# Mutating a minibinder against a DUF6998 domain-containing protein

Target, from Actinomycetes: MSSQSEDPEIDLTRMGVRSLLRLEAGIVAEFKRRGLVRTSNKPLGDIAEQIVLRARGGVLEPNSTKSHDVTTPTGVRIQVKAMGSRSAGVSAKFSPFRSFNFDTAIFLIFAAGSFDLMLGREVAAANVDAIARYSAHTNGKQPSLSQIRTLGDDVTDEMRTAYLALDL

Starting binder: GKSPADRIRDARDLYESGKGRRKADNAVDDLAEEIFEQLPDGDPDDVEAVQDAFEAYELALDDKNIVAKLQELADTVEEALR

In silico complex, binder last:
Amino acid sequence: MSSQSEDPEIDLTRMGVRSLLRLEAGIVAEFKRRGLVRTSNKPLGDIAEQIVLRARGGVLEPNSTKSHDVTTPTGVRIQVKAMGSRSAGVSAKFSPFRSFNFDTAIFLIFAAGSFDLMLGREVAAANVDAIARYSAHTNGKQPSLSQIRTLGDDVTDEMRTAYLALDL
Amino acid sequence: GKSPADRIRDARDLYESGKGRRKADNAVDDLAEEIFEQLPDGDPDDVEAVQDAFEAYELALDDKNIVAKLQELADTVEEALR
């Protein structure tokens, strides 16, 4: 009887969400160190939507819904924006808003190395629209971290609780 | 003309005066792109220090801490671009 040696297996099903984020970032960092990749694409935005859904309840909108990400049980329409690390060589800007057909936005900022949730801000759509500057390059209004950090309501502790609860 | 570091110090002064906070934030955000364009061949440690200093300013939540982080950012940028 013959057997083949197998590589050690990482058991992803036993890892918490923060640990999975750190592992994924570490793999990308090693590819960058080897010169094999230059950018990251991340599930952080999708996880941020799950955090908000856990915290506020309701339903996650399908990807075809362009106006917002989460609708609460009372019908509040929420747009979710996430930022994981400062963009190299440019200011820290969230992805653009191309419409303001939602009620409120929740911005979640995660520490680059640890993926701890550092800041959560909830900002009414009209206030995002008023402070965000139009970018022709992205054809949308892009708020920056410095604009958002003291605007609206601080929801950090609420969102941290929801973030930890994703592991349950 | 004014160095990027001195323009950051101007933004710090706007915060300290209690006037023009949004103008100061917008000015620093706009300077970030200019500063990082001047650093592409710089020491990787200097680039990381500048990135960390911008993040510290961007996450500061009250005027006193924002003023302090703008001072640190200006000094870090000045050293990195020397």

The site includes the target's Ser85–Lys93 loop, Leu119, Arg133 and Ser144–Thr150. Below, residues numbered 85 or higher belong to the target, and the rest to the 82-residue binder. All structures and outcomes are computed predictions, not measurements. Each round mutates the best design so far, the parent.

## Isoleucine in place of Asp25

The starting binder has no reliable pose. What does this helix 2 mutation do?

The modelled interaction gets much stronger, and the mutation is kept. Ile25 rests against Ser146 and Gln147, probably covering them without the cost of burying a charge.

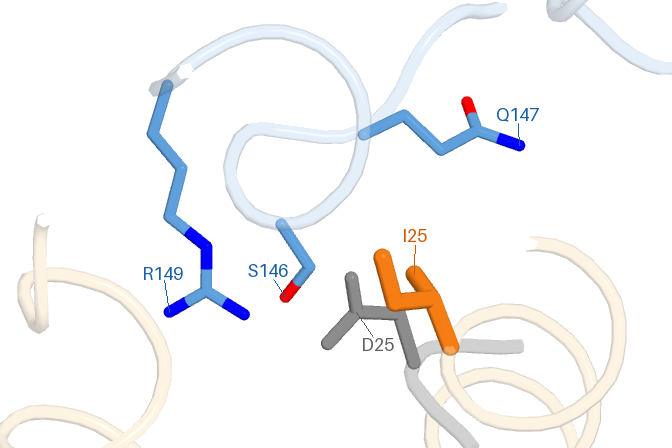
Isoleucine (orange) in place of Asp25 (gray), with target Ser146, Gln147 and Arg149 (blue). Each close-up shows one of several predicted models, with close polar atoms joined by dashes; a bond that most other predictions lack is treated as absent in the text.

## Glycine in place of Asn26, glutamine in place of Asp30, asparagine in place of Tyr57

Asn26 touches Arg133 and hydrogen-bonds to Gln147, Asp30 salt-bridges Arg133, and Tyr57 meets Ser146 and hydrogen-bonds to Arg149. What if all three change?

The variant comes out far behind in the prediction, without a dependable pose. Lost polar pairings are plausible causes, though no mutation is isolated.

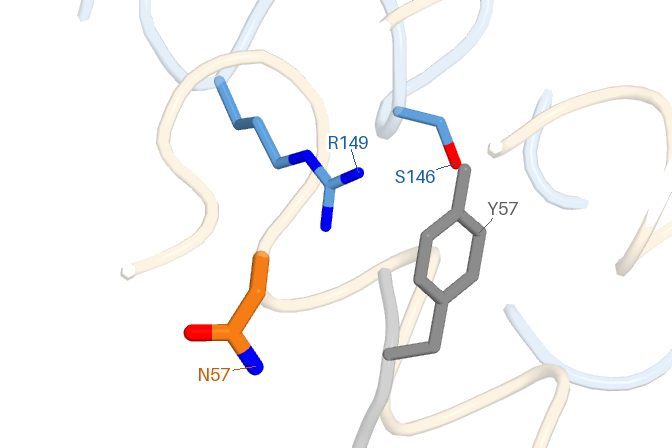
Asparagine in place of Tyr57, overlaid on the parent's pose, with Ser146 and Arg149.

## Threonine in place of Leu61

Leu61, in a binder loop, lies against Leu119 and Arg149. How does threonine fare?

It is expected to hurt greatly. Thr61 reaches Leu119 but not Arg149, a difference that may not explain the whole drop.

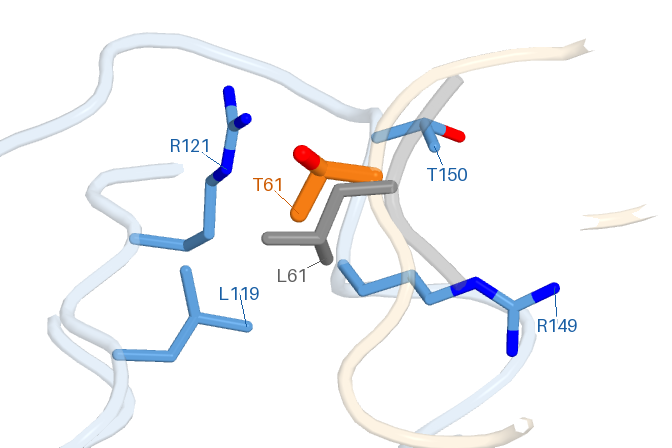
Threonine in place of Leu61, with Leu119 and Arg149.

## Leucine in place of Ile25, aspartate in place of Leu61, glutamine in place of Ile66

Ile25 touches Ser146 and Gln147, Leu61 touches Leu119 and Arg149, and Ile66 meets Arg149 from helix 4. What follows?

The modelled interaction gets much weaker, and the placement becomes uncertain. Losing nonpolar cover around Arg149 may contribute.

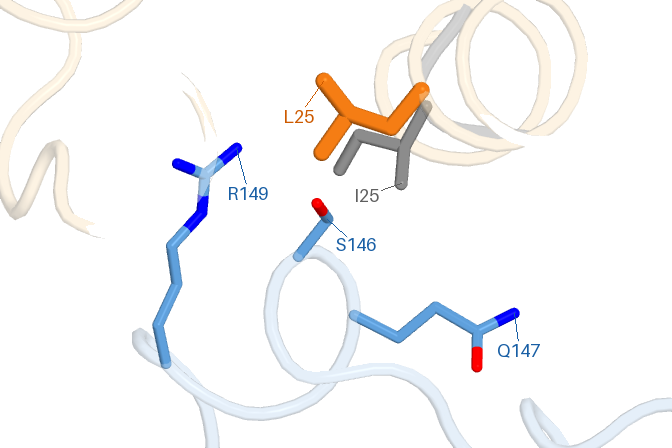
Leucine in place of Ile25, overlaid on the parent's pose, with Ser146 and Gln147.

## Aspartate in place of Ala32

Ala32, on helix 2, makes no consistent target contact. Does its identity matter?

Aspartate falls far behind in the prediction, leaving no trustworthy pose. Perhaps a larger, polar group fits poorly beside the target's loop.

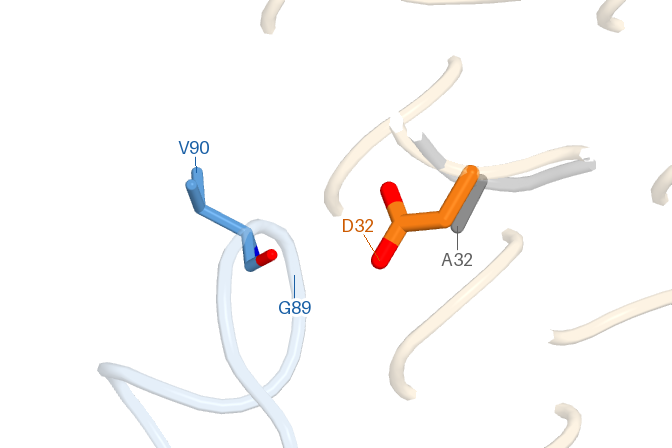
Aspartate in place of Ala32, overlaid on the parent's pose, with Gly89 and Val90.

## Asparagine in place of Ile66

Ile66 leans on Arg149. What does an amide do here?

The mutation is expected to hurt badly, and no clear pose emerges. Isoleucine may support the arginine's hydrocarbon stem or the binder's own fold.

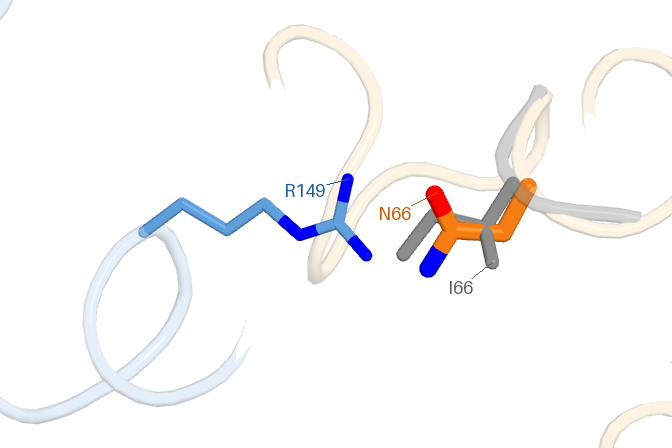
Asparagine in place of Ile66, overlaid on the parent's pose, with Arg149.

## Tyrosine in place of Glu58

On helix 3, Glu58 touches Leu145 while its backbone hydrogen-bonds to Arg149. How does a ring compare?

Tyrosine comes out ahead in the prediction and joins the parent. It contacts Ala92, Leu145 and Ser146, a partly nonpolar patch that probably suits a ring better than a carboxylate. Nearby, Leu59 shifts from Leu145 to Ser85.

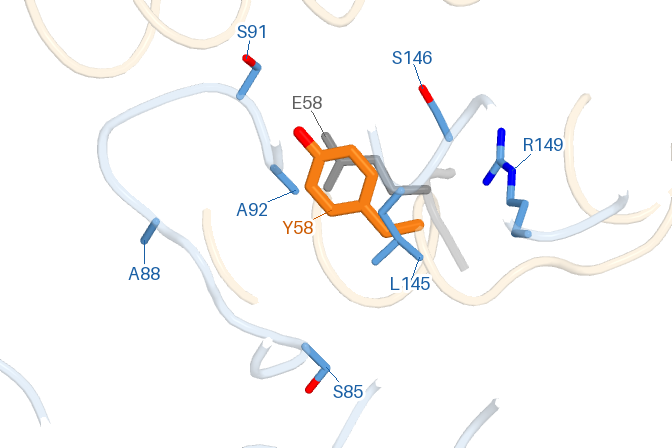
Tyrosine in place of Glu58, with Ala92, Leu145 and Ser146.

## Asparagine in place of Asp29, aspartate in place of Ala60, glutamate in place of Ile66

Asp29 hydrogen-bonds to Ser144 and Ser146, Ala60 grazes Arg149, and Ile66 rests on it. What does redistributing charge do?

The modelled interaction becomes far weaker, with no settled pose. Adding acids near an arginine apparently guarantees nothing, though any of these mutations could be responsible.

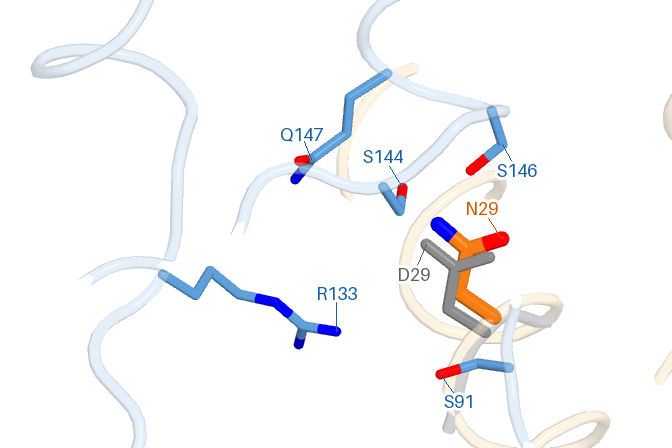
Asparagine in place of Asp29, overlaid on the parent's pose, with Ser144 and Ser146.

## Threonine in place of Leu61, alongside Tyr58

In this parent, Leu61 touches only Leu119. How does threonine do now?

Again it lands far behind in the prediction, this time without a reliable pose. Lost contact with Arg149 cannot explain this round.

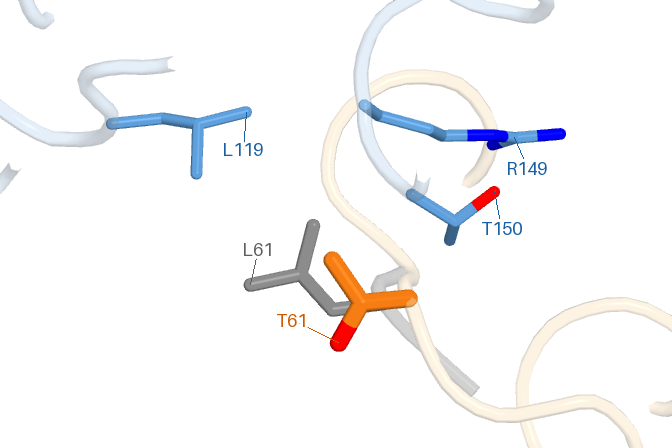
Threonine in place of Leu61, overlaid on the parent's pose, with Leu119 and Arg149.

## Aspartate in place of Phe36, aspartate in place of Glu48, lysine in place of Gln51

Phe36 touches Gly89 from helix 2. On helix 3, Glu48's backbone hydrogen-bonds to Arg86, and Gln51 brushes Arg86 and Ala88. What happens along this target loop?

The modelled interaction gets stronger, and all three mutations carry forward. Asp36 hydrogen-bonds to the backbones of Val90 and Ser91 and to Ser91's side chain. Asp48 adds a salt bridge to Arg86, while Lys51 lies along Arg86 and Gly89 and bonds to Ala88's backbone. Satisfying the loop's exposed polar groups probably helps, but the credit cannot be divided.

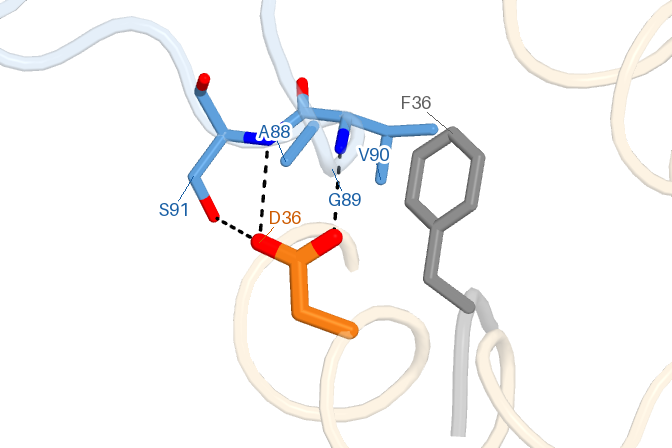
Aspartate in place of Phe36, with Gly89, Val90 and Ser91.

## Valine in place of Ile25, glutamine in place of Ala32, proline in place of Leu61

Ile25 meets Ser146 and Gln147, Ala32 now touches Val90, and Leu61 contacts Leu119 and Arg149. How does this combination compare?

It is expected to hurt substantially. Gln32 hydrogen-bonds to the backbones of Ala88, Gly89 and Ala92, but Val25 loses Gln147 and Pro61 merely skims Thr150. Lost packing may outweigh the added bonds.

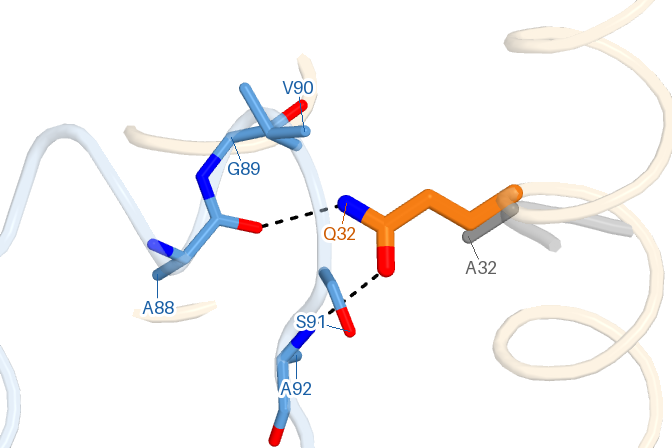
Glutamine in place of Ala32, with target residues Ala88 through Ala92.

## Tyrosine in place of Phe54, tryptophan in place of Tyr57 and Ala60

Phe54 touches Val90, while Tyr57 and the backbone of Ala60 hydrogen-bond to Arg149. What does extra bulk bring?

The prediction puts this variant far behind. Tyr54 keeps Val90, Trp60 lies against Arg149, and Trp57 moves its side-chain hydrogen bond to Ser146. Ile66 loses Arg149, suggesting crowding there, though the mutations are not separated.

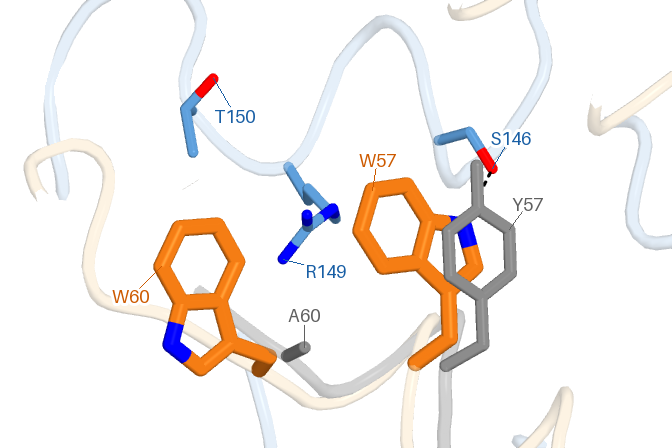
Tryptophan in place of Tyr57 and Ala60, with Ser146, Arg149 and Thr150.

## Proline in place of Asp29

From helix 2, Asp29 hydrogen-bonds to Ser144 and Ser146. What does proline change?

The modelled interaction gets much weaker. Pro29 touches both serines without bonding to them, and Arg22 loses Ile131. Proline probably distorts the helix as well as removing the carboxylate.

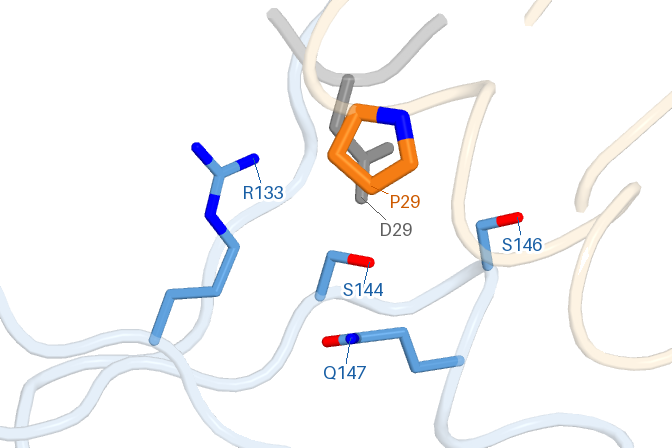
Proline in place of Asp29, with Ser144 and Ser146.

## Histidine in place of Lys51

Lys51 contacts Arg86 and Gly89 and hydrogen-bonds to Ala88's backbone. How does histidine compare?

The prediction is about level, so lysine stays. His51 preserves those contacts and adds Val90, while Leu39 loses Gly89. Donating a hydrogen bond may matter more here than a full charge.

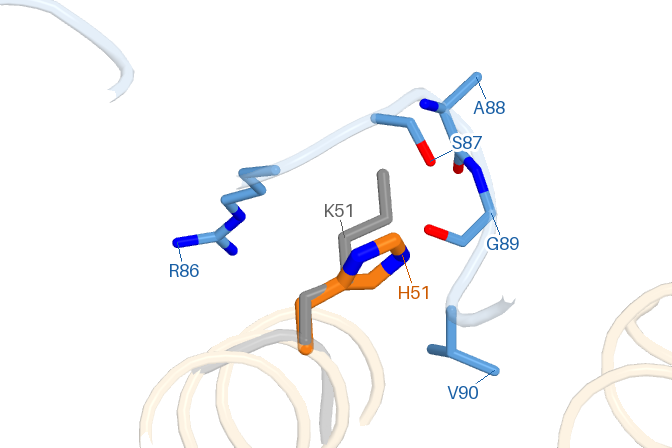
Histidine in place of Lys51, with Arg86, Ala88, Gly89 and Val90.

## Threonine in place of Leu61, alongside Asp36, Asp48, Lys51 and Tyr58

Leu61 sits against Leu119 and Arg149. What does threonine do in this parent?

The modelled interaction is essentially unchanged, and leucine is retained. Thr61 touches only Leu119, as in its first round, so its contacts do not explain the different outcome. Possibly the added bonds to the target's loop compensate.

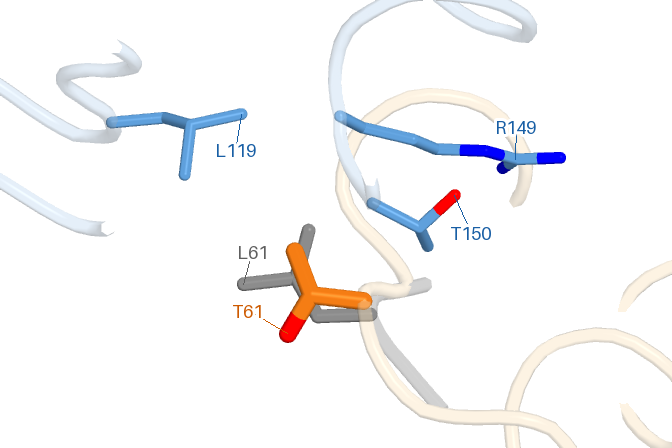
Threonine in place of Leu61, with Leu119, Arg149 and Thr150.

## Arginine in place of Tyr57

Tyr57 lies against Arg149, hydrogen-bonding through both backbone and side chain. How does arginine fare?

It comes out far behind in the prediction, with no convincing pose. Repulsion between the arginines and loss of the ring are likely reasons.

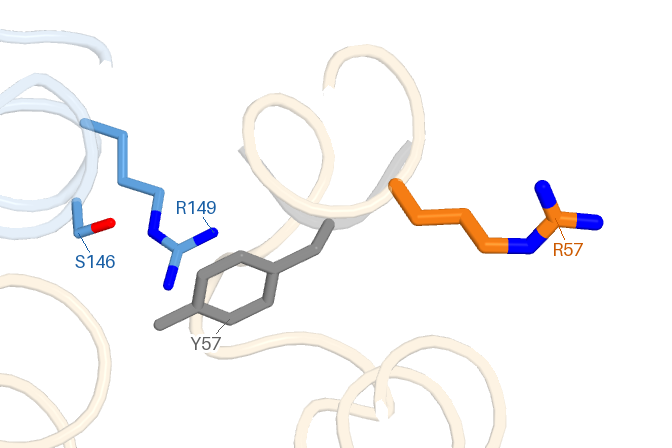
Arginine in place of Tyr57, overlaid on the parent's pose, with Ser146 and Arg149.

## What this target wants

The best design, far ahead of the start in the prediction, carries Ile25, Asp36, Asp48, Lys51 and Tyr58: GKSPADRIRDARDLYESGKGRRKAINAVDDLAEEIDEQLPDGDPDDVDAVKDAFEAYYLALDDKNIVAKLQELADTVEEALR

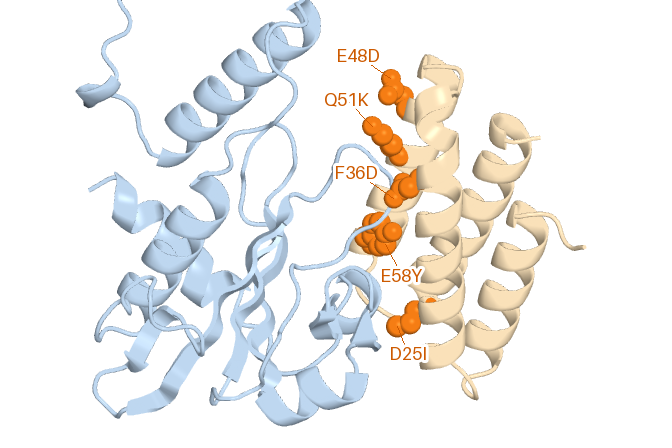
The final complex, with the target pale blue, the binder pale orange and side chains differing from the start as orange spheres.

Around the target's Leu145–Arg149 stretch, the predictions favor nonpolar and aromatic side chains: Ile25, Tyr57, Tyr58 and Ile66. Leucine is the safer choice at binder position 61, where only the last parent tolerates threonine.

Elsewhere they favor matched polar partners: Asp29 for Ser144 and Ser146, Asn26 for Gln147, and Asp30 for Arg133. Asp36, Asp48 and lysine or histidine at position 51 together suit the target's loop.

They argue against aspartate at binder position 32, proline at 29, arginine at 57 and polar residues at 66, and probably against extra bulk around Arg149.